# Side-chain swaps in a nanobody against a DUF86 protein

A phenylalanine on a helix near the target's C-terminus marks this site, which also takes in a leucine-rich helix near the N-terminus and the chain's charged tail. The target is a DUF86 domain-containing protein from Candidatus Collierbacteria, and the binder is a nanobody. All structures and binding outcomes here were predicted, not measured.

Target sequence: MNPLDNQIVTRKCSLILLDLTKLETYKNLSINKYVEDDLIQAITERYLEKILTRVIDINYHILTHKHKVIPKDYTDSFDLMLKFDEITEELHKNMRPAAGLRNHLSHEYDTIDPEQIYKGMQNVLKYLHPYLKHIFKNNPEK

Starting nanobody: EVQLVESGGGVVQPGGSLRLSCVASRITYRLVGVAWYRQTPGNQRDWLATILIIDATSYADSVKGRFTVSRDNAKNTVYLQMNSLRPEDTALYYCRDLARNYWGQGTLVTVSS

Here is the predicted structure of the unmutated complex.
């Protein structure tokens, strides 16, 4: 088995980008309108969960196949991505909180603060494109 | 079901240029990541170039400097600009959607005198 199959990274990036196009339709929605609309909340929470799961899956894939390490948890996956220079300090700072957000989204019986989800969504919309671009630069398709 | 559709193939003299286009059969299917391949009879498909909507591109060494992949988001279209074409570039050219692994049926490029 090859240590890293760069086509797998590119495909995972493409799946994230496809879901992100759906989330972008809500980019300009005000926080007040967001917290009033439980249907939009459900839709955006579902897309965020899928997107963040795949971001973390990319972290795990690169760390395990390229760097031969296994993260302890989702948060550690972002820390290790910085340690091995796969992402910048700025991307690490702004995307590390996605681990906690991903965990909240997967627990259907947890109380979810829609204001916290909205802020997380806006953060993802701002930083995920640069995050994926940096990963693609460091792991180009061969 | 979504299919990709290539166009722009044809016959061209050595040293010539062609521009291939790639679109999705469904107007609502967003092309976020596309790769170009080519195939000659009896051989596997060769990867040529990849473009993501984040303006990230990569190229195979065999076409670097001659081929350029680009996109027009308003038209949801991906292009392959092929310059300085050689007889060995004669092949069936495919685009591939990377998110869902959809393929086109190909467009034939023939480079001959």
């Amino acid at each position: 088995m090859n240590p890293l199959d760069n086509q797998i990274v590119t495909r995972k990036c493409s799946l994230i980008l496809l879901d992100l196009t759906k989330l972008e339709t809500y980019k300009n929605l005000s926080i007040n309108k967001y917290v009033e609309d439980d249907l939009i909340q459900a839709i955006t929470e579902r897309y965020l969960e899928k997107i963040l799961t795949r971001v973390i899956d990319i972290n795990y894939h690169i760390l395990t196949h390229k760097h031969k390490v296994i993260p302890k948890d989702y948060t550690d996956s972002f820390d290790l991505m910085l340690k091995f220079d796969e992402i910048t300090e700025e991307l690490h700072k702004n995307m590390r909180p996605a681990a906690g957000l991903r965990n909240h989204l997967s627990h259907e019986y947890d109380t979810i603060d829609p204001e916290q989800i909205y802020k997380g969504m806006q953060n993802v919309l701002k930083y995920l494109h640069p995050y994926l671009k940096h990963i693609f630069k460091n792991n180009p398709e061969k | 079901e979504v299919q990709l559709v290539e166009s722009g193939g044809g016959v061209v003299q050595p040293g010539g240029s062609l521009r291939l286009s790639c679109v999705a059969s469904r107007i609502t299917y967003r092309l976020v990541g596309v790769a170009w391949y080519r195939q000659t009879p009896g051989n596997q498909r060769d990867w040529l170039a990849t473009i993501l909507i984040i303006d990230a591109t990569s190229y195979a060494d065999s076409v670097k400097g001659r081929f350029t992949v680009s996109r027009d988001n308003a038209k949801n279209t991906v292009y392959l600009q092929m310059n300085s074409l050689r007889p060995e570039d004669t092949a069936l050219y495919y685009c591939r959607d990377l998110a869902r692994n959809y393929w086109g049926q190909g467009t034939l490029v023939t480079v001959s005198s």

Numbering runs sequentially along each chain, not by an antibody scheme. Each round began from the best design so far, the current lead, and every swap was in the binder.

## Round 1: D55E

D55, in CDR2, only grazed the target's K133. Judged against the current lead, the D55E variant's predicted hold was neither firmer nor looser, so the lead stayed. Glutamate grazed K133 too, its extra length apparently adding nothing.

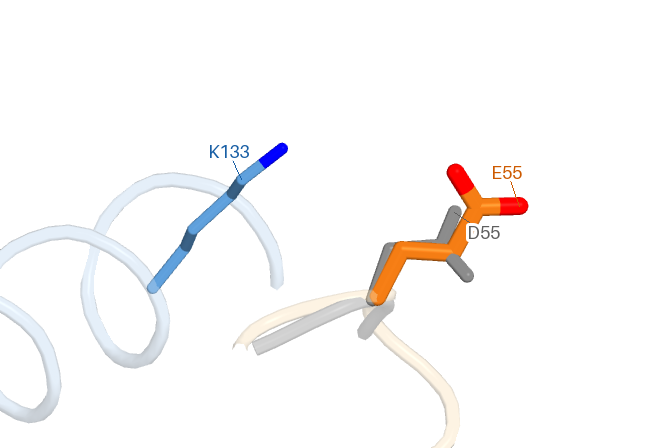
D55E beside K133, with the old side chain gray, the new one orange and target residues blue. Throughout, dashed lines are the polar contacts of just the one model drawn; the discussion ignores those that don't recur across predictions.

## Round 2: V32Y

V32, in CDR1, nestled against the target's S14, L17 and L18. Predicted affinity after V32Y stood far below that of the current lead. Tyrosine kept L17 and L18 and hydrogen-bonded to T21, but left S14. The binder's L98 gained the target's T10, while its Y29 and A99 both lost L18. The ring was probably too large to let its neighbors settle.

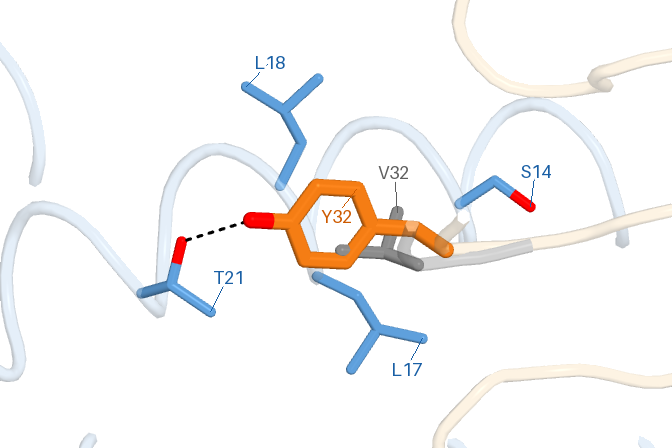
V32Y with target residues S14, L17, L18 and T21.

## Round 3: L52R/S58H/A99P

In CDR2, L52 lay against the target's L17 and F136, and S58 against F136. A99, in CDR3, met S14, L15 and L18. With these swaps, binding was expected to decrease sharply. No reliable bound arrangement emerged. A charge between hydrophobic residues or a proline constraining CDR3 could have been responsible, but the effects could not be separated.

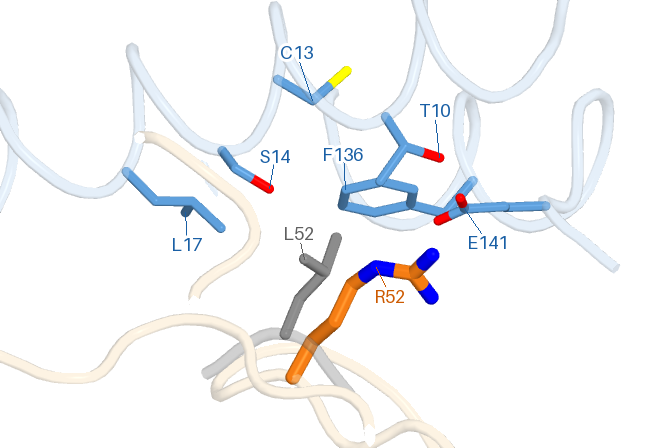
L52R with target residues including L17, F136 and E141.

## Round 4: L52I

L52 bridged the two target helices through L17 and F136. Due to L52I, the modelled interaction was undermined. Isoleucine kept F136 but traded L17 for T10. Since the two side chains are isomers, leucine's shape seemed to matter beyond its hydrophobicity.

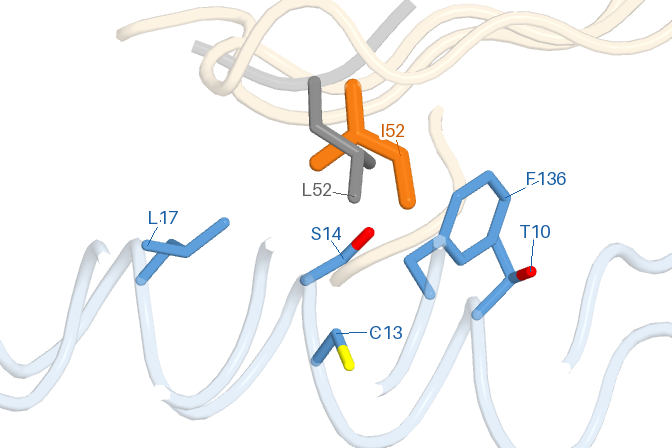
L52I with target residues including T10, L17 and F136.

## Round 5: Y29S

Y29, in CDR1, rested on the target's L18. Applied to this binder, Y29S was predicted to be beneficial, and the variant became the lead. Serine made no lasting target contact, but the binder's L98 gained a backbone hydrogen bond to the target's R11. A small shift in seating may have outweighed the lost ring contact.

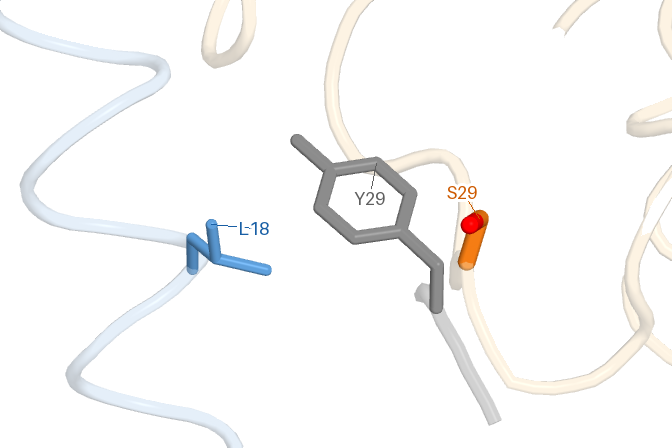
Y29S beside the target's L18.

## Round 6: T57Y

T57, in CDR2, only brushed the target's F136. With T57Y, predicted engagement was enhanced, and the swap was carried forward. Tyrosine was no more involved with F136, although the binder's L98 now also leaned on the target's R11. The benefit may have been indirect, as the local contacts did not explain it.

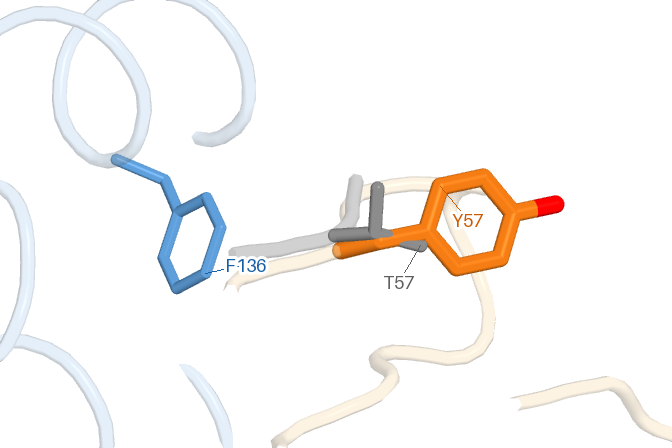
T57Y beside the target's F136.

## Round 7: V32L

V32 still sat among the target's S14, L17 and L18. Judged against the current lead, the V32L variant's computed hold was far looser. Like tyrosine, leucine left S14 and reached T21. The binder's L52 also lost L17, and its L98 no longer leaned on R11. Even one extra carbon seemed enough to disturb the fit.

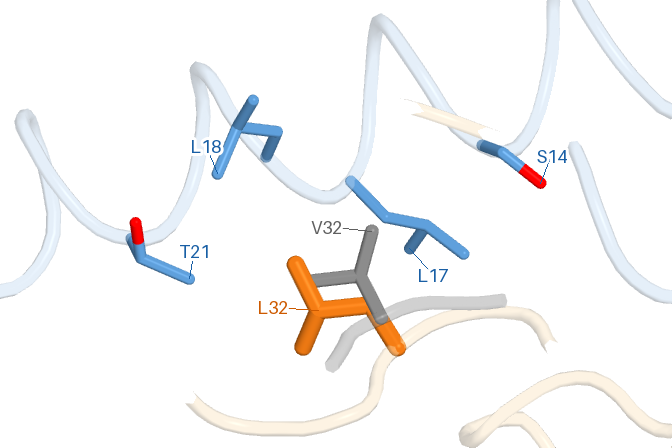
V32L with target residues S14, L17, L18 and T21.

## Round 8: L98R

L98, in CDR3, lay against the target's R11 and hydrogen-bonded to it through the backbone. Predicted affinity after L98R stood above that of the current lead, which the variant replaced.

Arginine formed a salt bridge with the target's E141, hydrogen-bonded to the backbone of Q7 and lay along T10. The binder's S58 moved its hydrogen bond to E141's backbone, and its R96 was no longer close to the like-charged R11. A long, positive side chain probably helped by tying helix and tail together, and eased repulsion may have contributed.

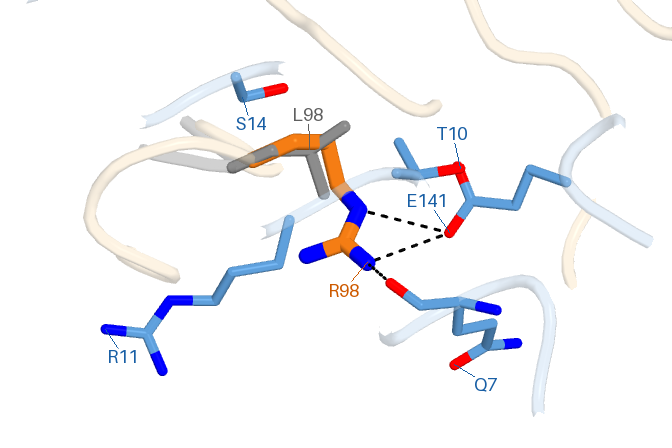
L98R with target residues including Q7, T10, R11 and E141.

## Round 9: S29Y/R30I/R100N

S29 had no lasting target contact, R30 skimmed the target's L18 and T21, and R100, in CDR3, rested on L18. With these swaps, binding was expected to increase, and all three were kept.

The restored Y29 regained L18 and I30 settled against T21. N100 only grazed L15 and L18, and the binder's N101 eased away from R11. Removing two arginines from beside a leucine patch plausibly helped, though no swap could be credited alone. Tyrosine's return suggested that serine had not been essential at 29.

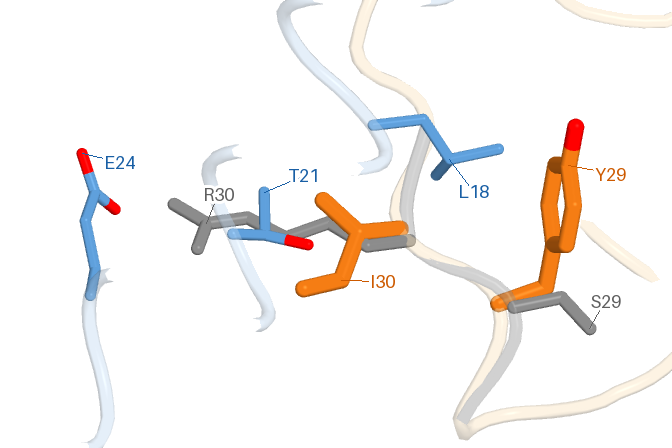
R30I and S29Y with target residues L18, T21 and E24.

## Round 10: G33R/D55N/Y57I

These positions made only glancing contacts: G33 with the target's S14, D55 with K133 and Y57 with F136. Due to the three swaps, the modelled interaction was severely undermined. No dependable placement was found. Arginine may have lacked room where glycine had been, but it was not tested alone.

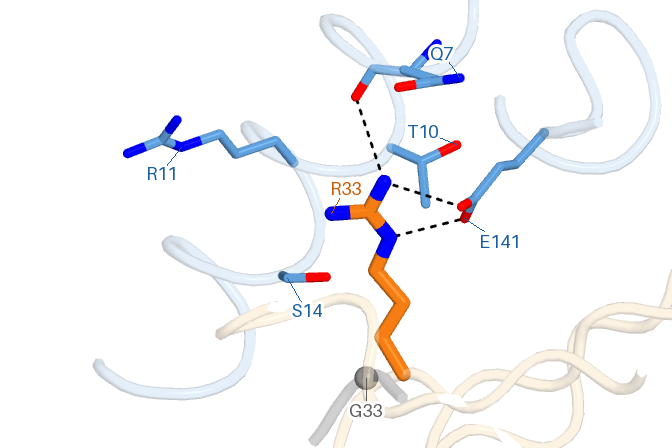
G33R with target residues including T10, R11, S14 and E141.

## Round 11: L52Y

L52 still spanned the target's L17 and F136. Applied to this binder, L52Y was predicted to be highly detrimental. Like isoleucine, tyrosine kept F136 and exchanged L17 for T10, and it also hydrogen-bonded to E141. The binder's I54 gained F136, but its S58 lost both F136 and the bond to E141's backbone, and its R98 lost T10. The ring probably displaced more than it supplied.

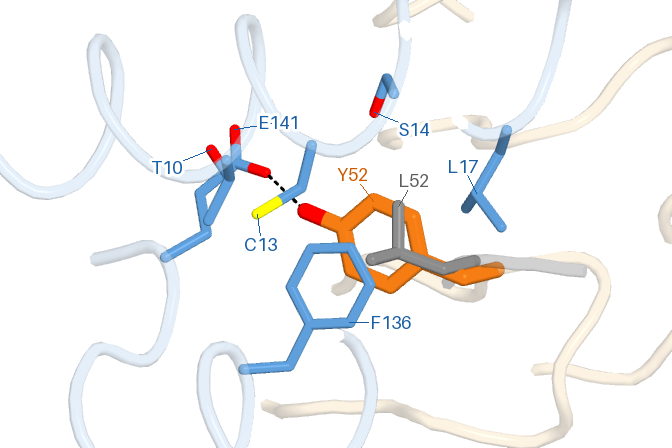
L52Y with target residues including T10, L17, F136 and E141.

## Round 12: L52H/D55E/A56L

L52 touched the target's L17 and F136, D55 skimmed K133, and A56 sat against F136. With these swaps, predicted engagement was badly impaired. The complex could not be modelled convincingly. D55E had been neutral in an earlier lead, so suspicion fell on the polar ring at 52, the added bulk at 56, or both.

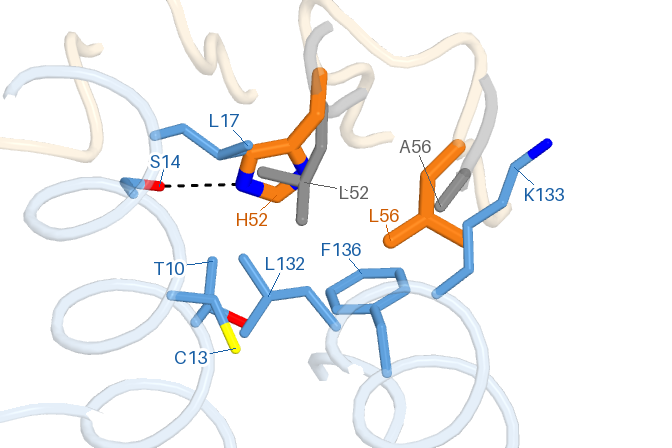
L52H and A56L with target residues including L17, L132, K133 and F136.

## Round 13: S58Y

S58 touched the target's F136 and hydrogen-bonded to the backbone of E141. Judged against the current lead, the S58Y variant's predicted hold was much looser.

Tyrosine kept both contacts, lay against P140 and E141, and hydrogen-bonded to T10, while the binder's Y37 and R96 reached the target's L4. However, the binder's W47 and T50 both lost E141, including T50's hydrogen bond. Those existing contacts were apparently worth more than the new ones.

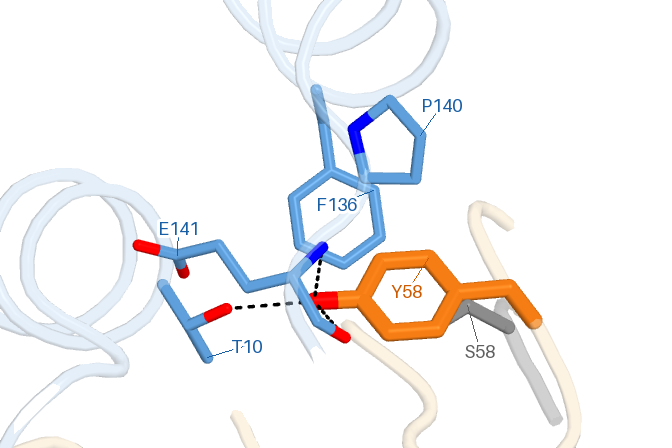
S58Y with target residues T10, F136, P140 and E141.

## Round 14: G33I/I53R/S58P

G33 grazed the target's S14, I53 rested on L17, and S58 held F136 and E141's backbone. Predicted affinity after these swaps stood far below that of the current lead. No trustworthy binding mode appeared. Crowding at 33, a charge against L17 and proline in CDR2 were all plausible causes, none of them isolated.

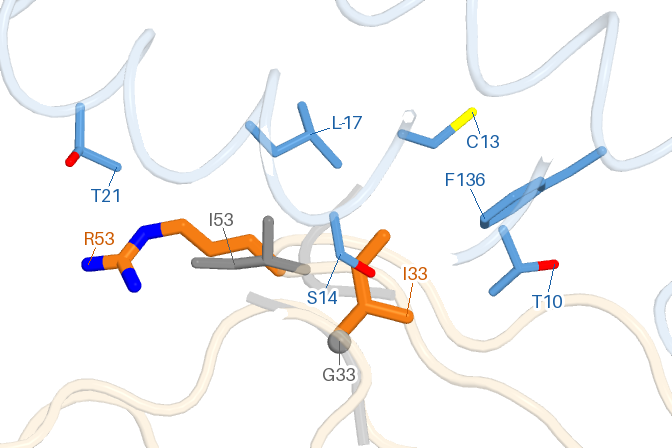
G33I and I53R with target residues including S14, L17 and T21.

## Round 15: G33Y

G33, in CDR1, lay just within reach of the target's S14. With G33Y, binding was expected to decrease steeply. Tyrosine touched T10, R11, S14 and E141, hydrogen-bonding to the last. The binder's Y29 lost L18, its L52 slid from L17 to T10, and its R98 moved its hydrogen bond off Q7's backbone to the side chain. The ring likely acted as a wedge, consistent with the poor predictions for both combinations that enlarged this position.

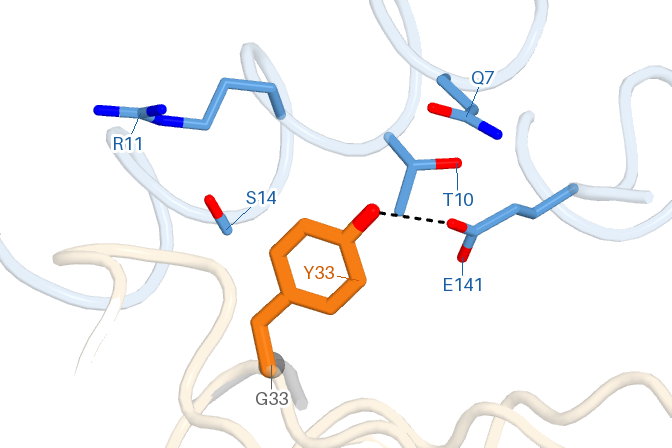
G33Y with target residues including T10, R11, S14 and E141.

## Round 16: N101G

N101, in CDR3, made only slight contact with the target's R11. Due to N101G, the modelled interaction was essentially undisturbed, and the lead stayed. Glycine had no lasting target contact, and the binder's A99 lost its backbone hydrogen bond to R11. Neither contact seemed decisive.

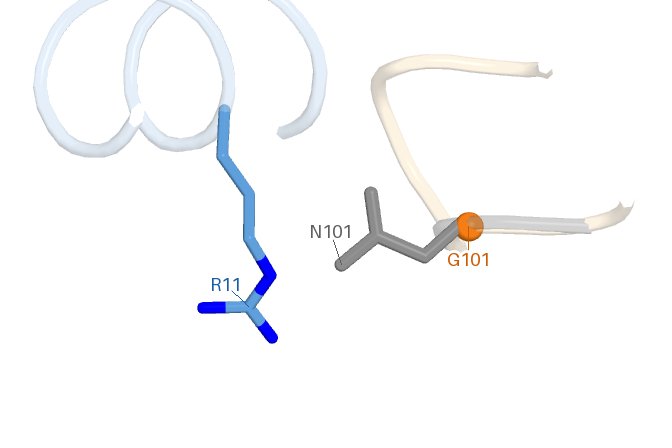
N101G beside the target's R11.

## The best design

The best design was the lead from round 9, carrying R30I/T57Y/L98R/R100N, with position 29 back at tyrosine. It was predicted to bind far better than the start, through a confidently modelled interface.

Final nanobody: EVQLVESGGGVVQPGGSLRLSCVASRITYILVGVAWYRQTPGNQRDWLATILIIDAYSYADSVKGRFTVSRDNAKNTVYLQMNSLRPEDTALYYCRDRANNYWGQGTLVTVSS

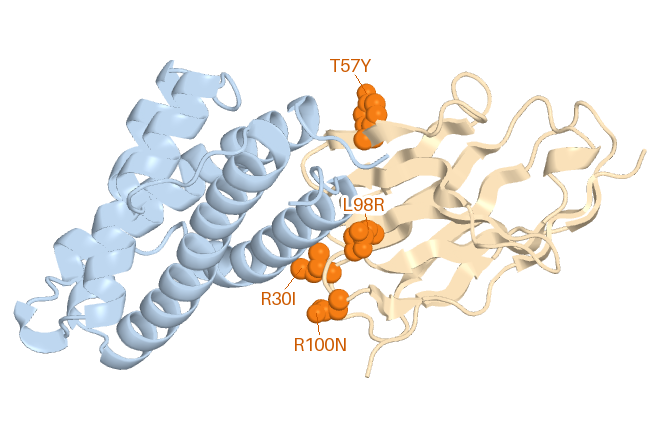
The whole final complex, with the target pale blue, the binder pale orange and side chains that differ from the start as orange spheres.

## What this target wants

The predictions favored close-fitting, mostly hydrophobic side chains over the target's L17, L18 and F136. The binder's V32 covered S14, L17 and L18, while its L52 bridged L17 and F136, and no replacement tried matched either. Around them, I53 and I54 covered L17, A56 met F136, A99 met S14, L15 and L18, and Y29 and I30 extended the patch across L18 and T21.

At the target's E141, the predictions favored polar partners: a long, positive side chain at binder position 98 for the salt bridge, and small hydroxyl residues at 50 and 58 for hydrogen bonds, with W47 alongside. Tyrosine was preferred to threonine at 57 for unclear reasons, while 55 and 101 tolerated the single swaps tried.

The predictions argued against added bulk at 32, 33 and 58, and against reshaping 52. Tyrosine at each of these positions made a new hydrogen bond yet sharply weakened predicted binding, so the favored designs added contacts while leaving the existing fit against L17, L18 and E141 largely intact.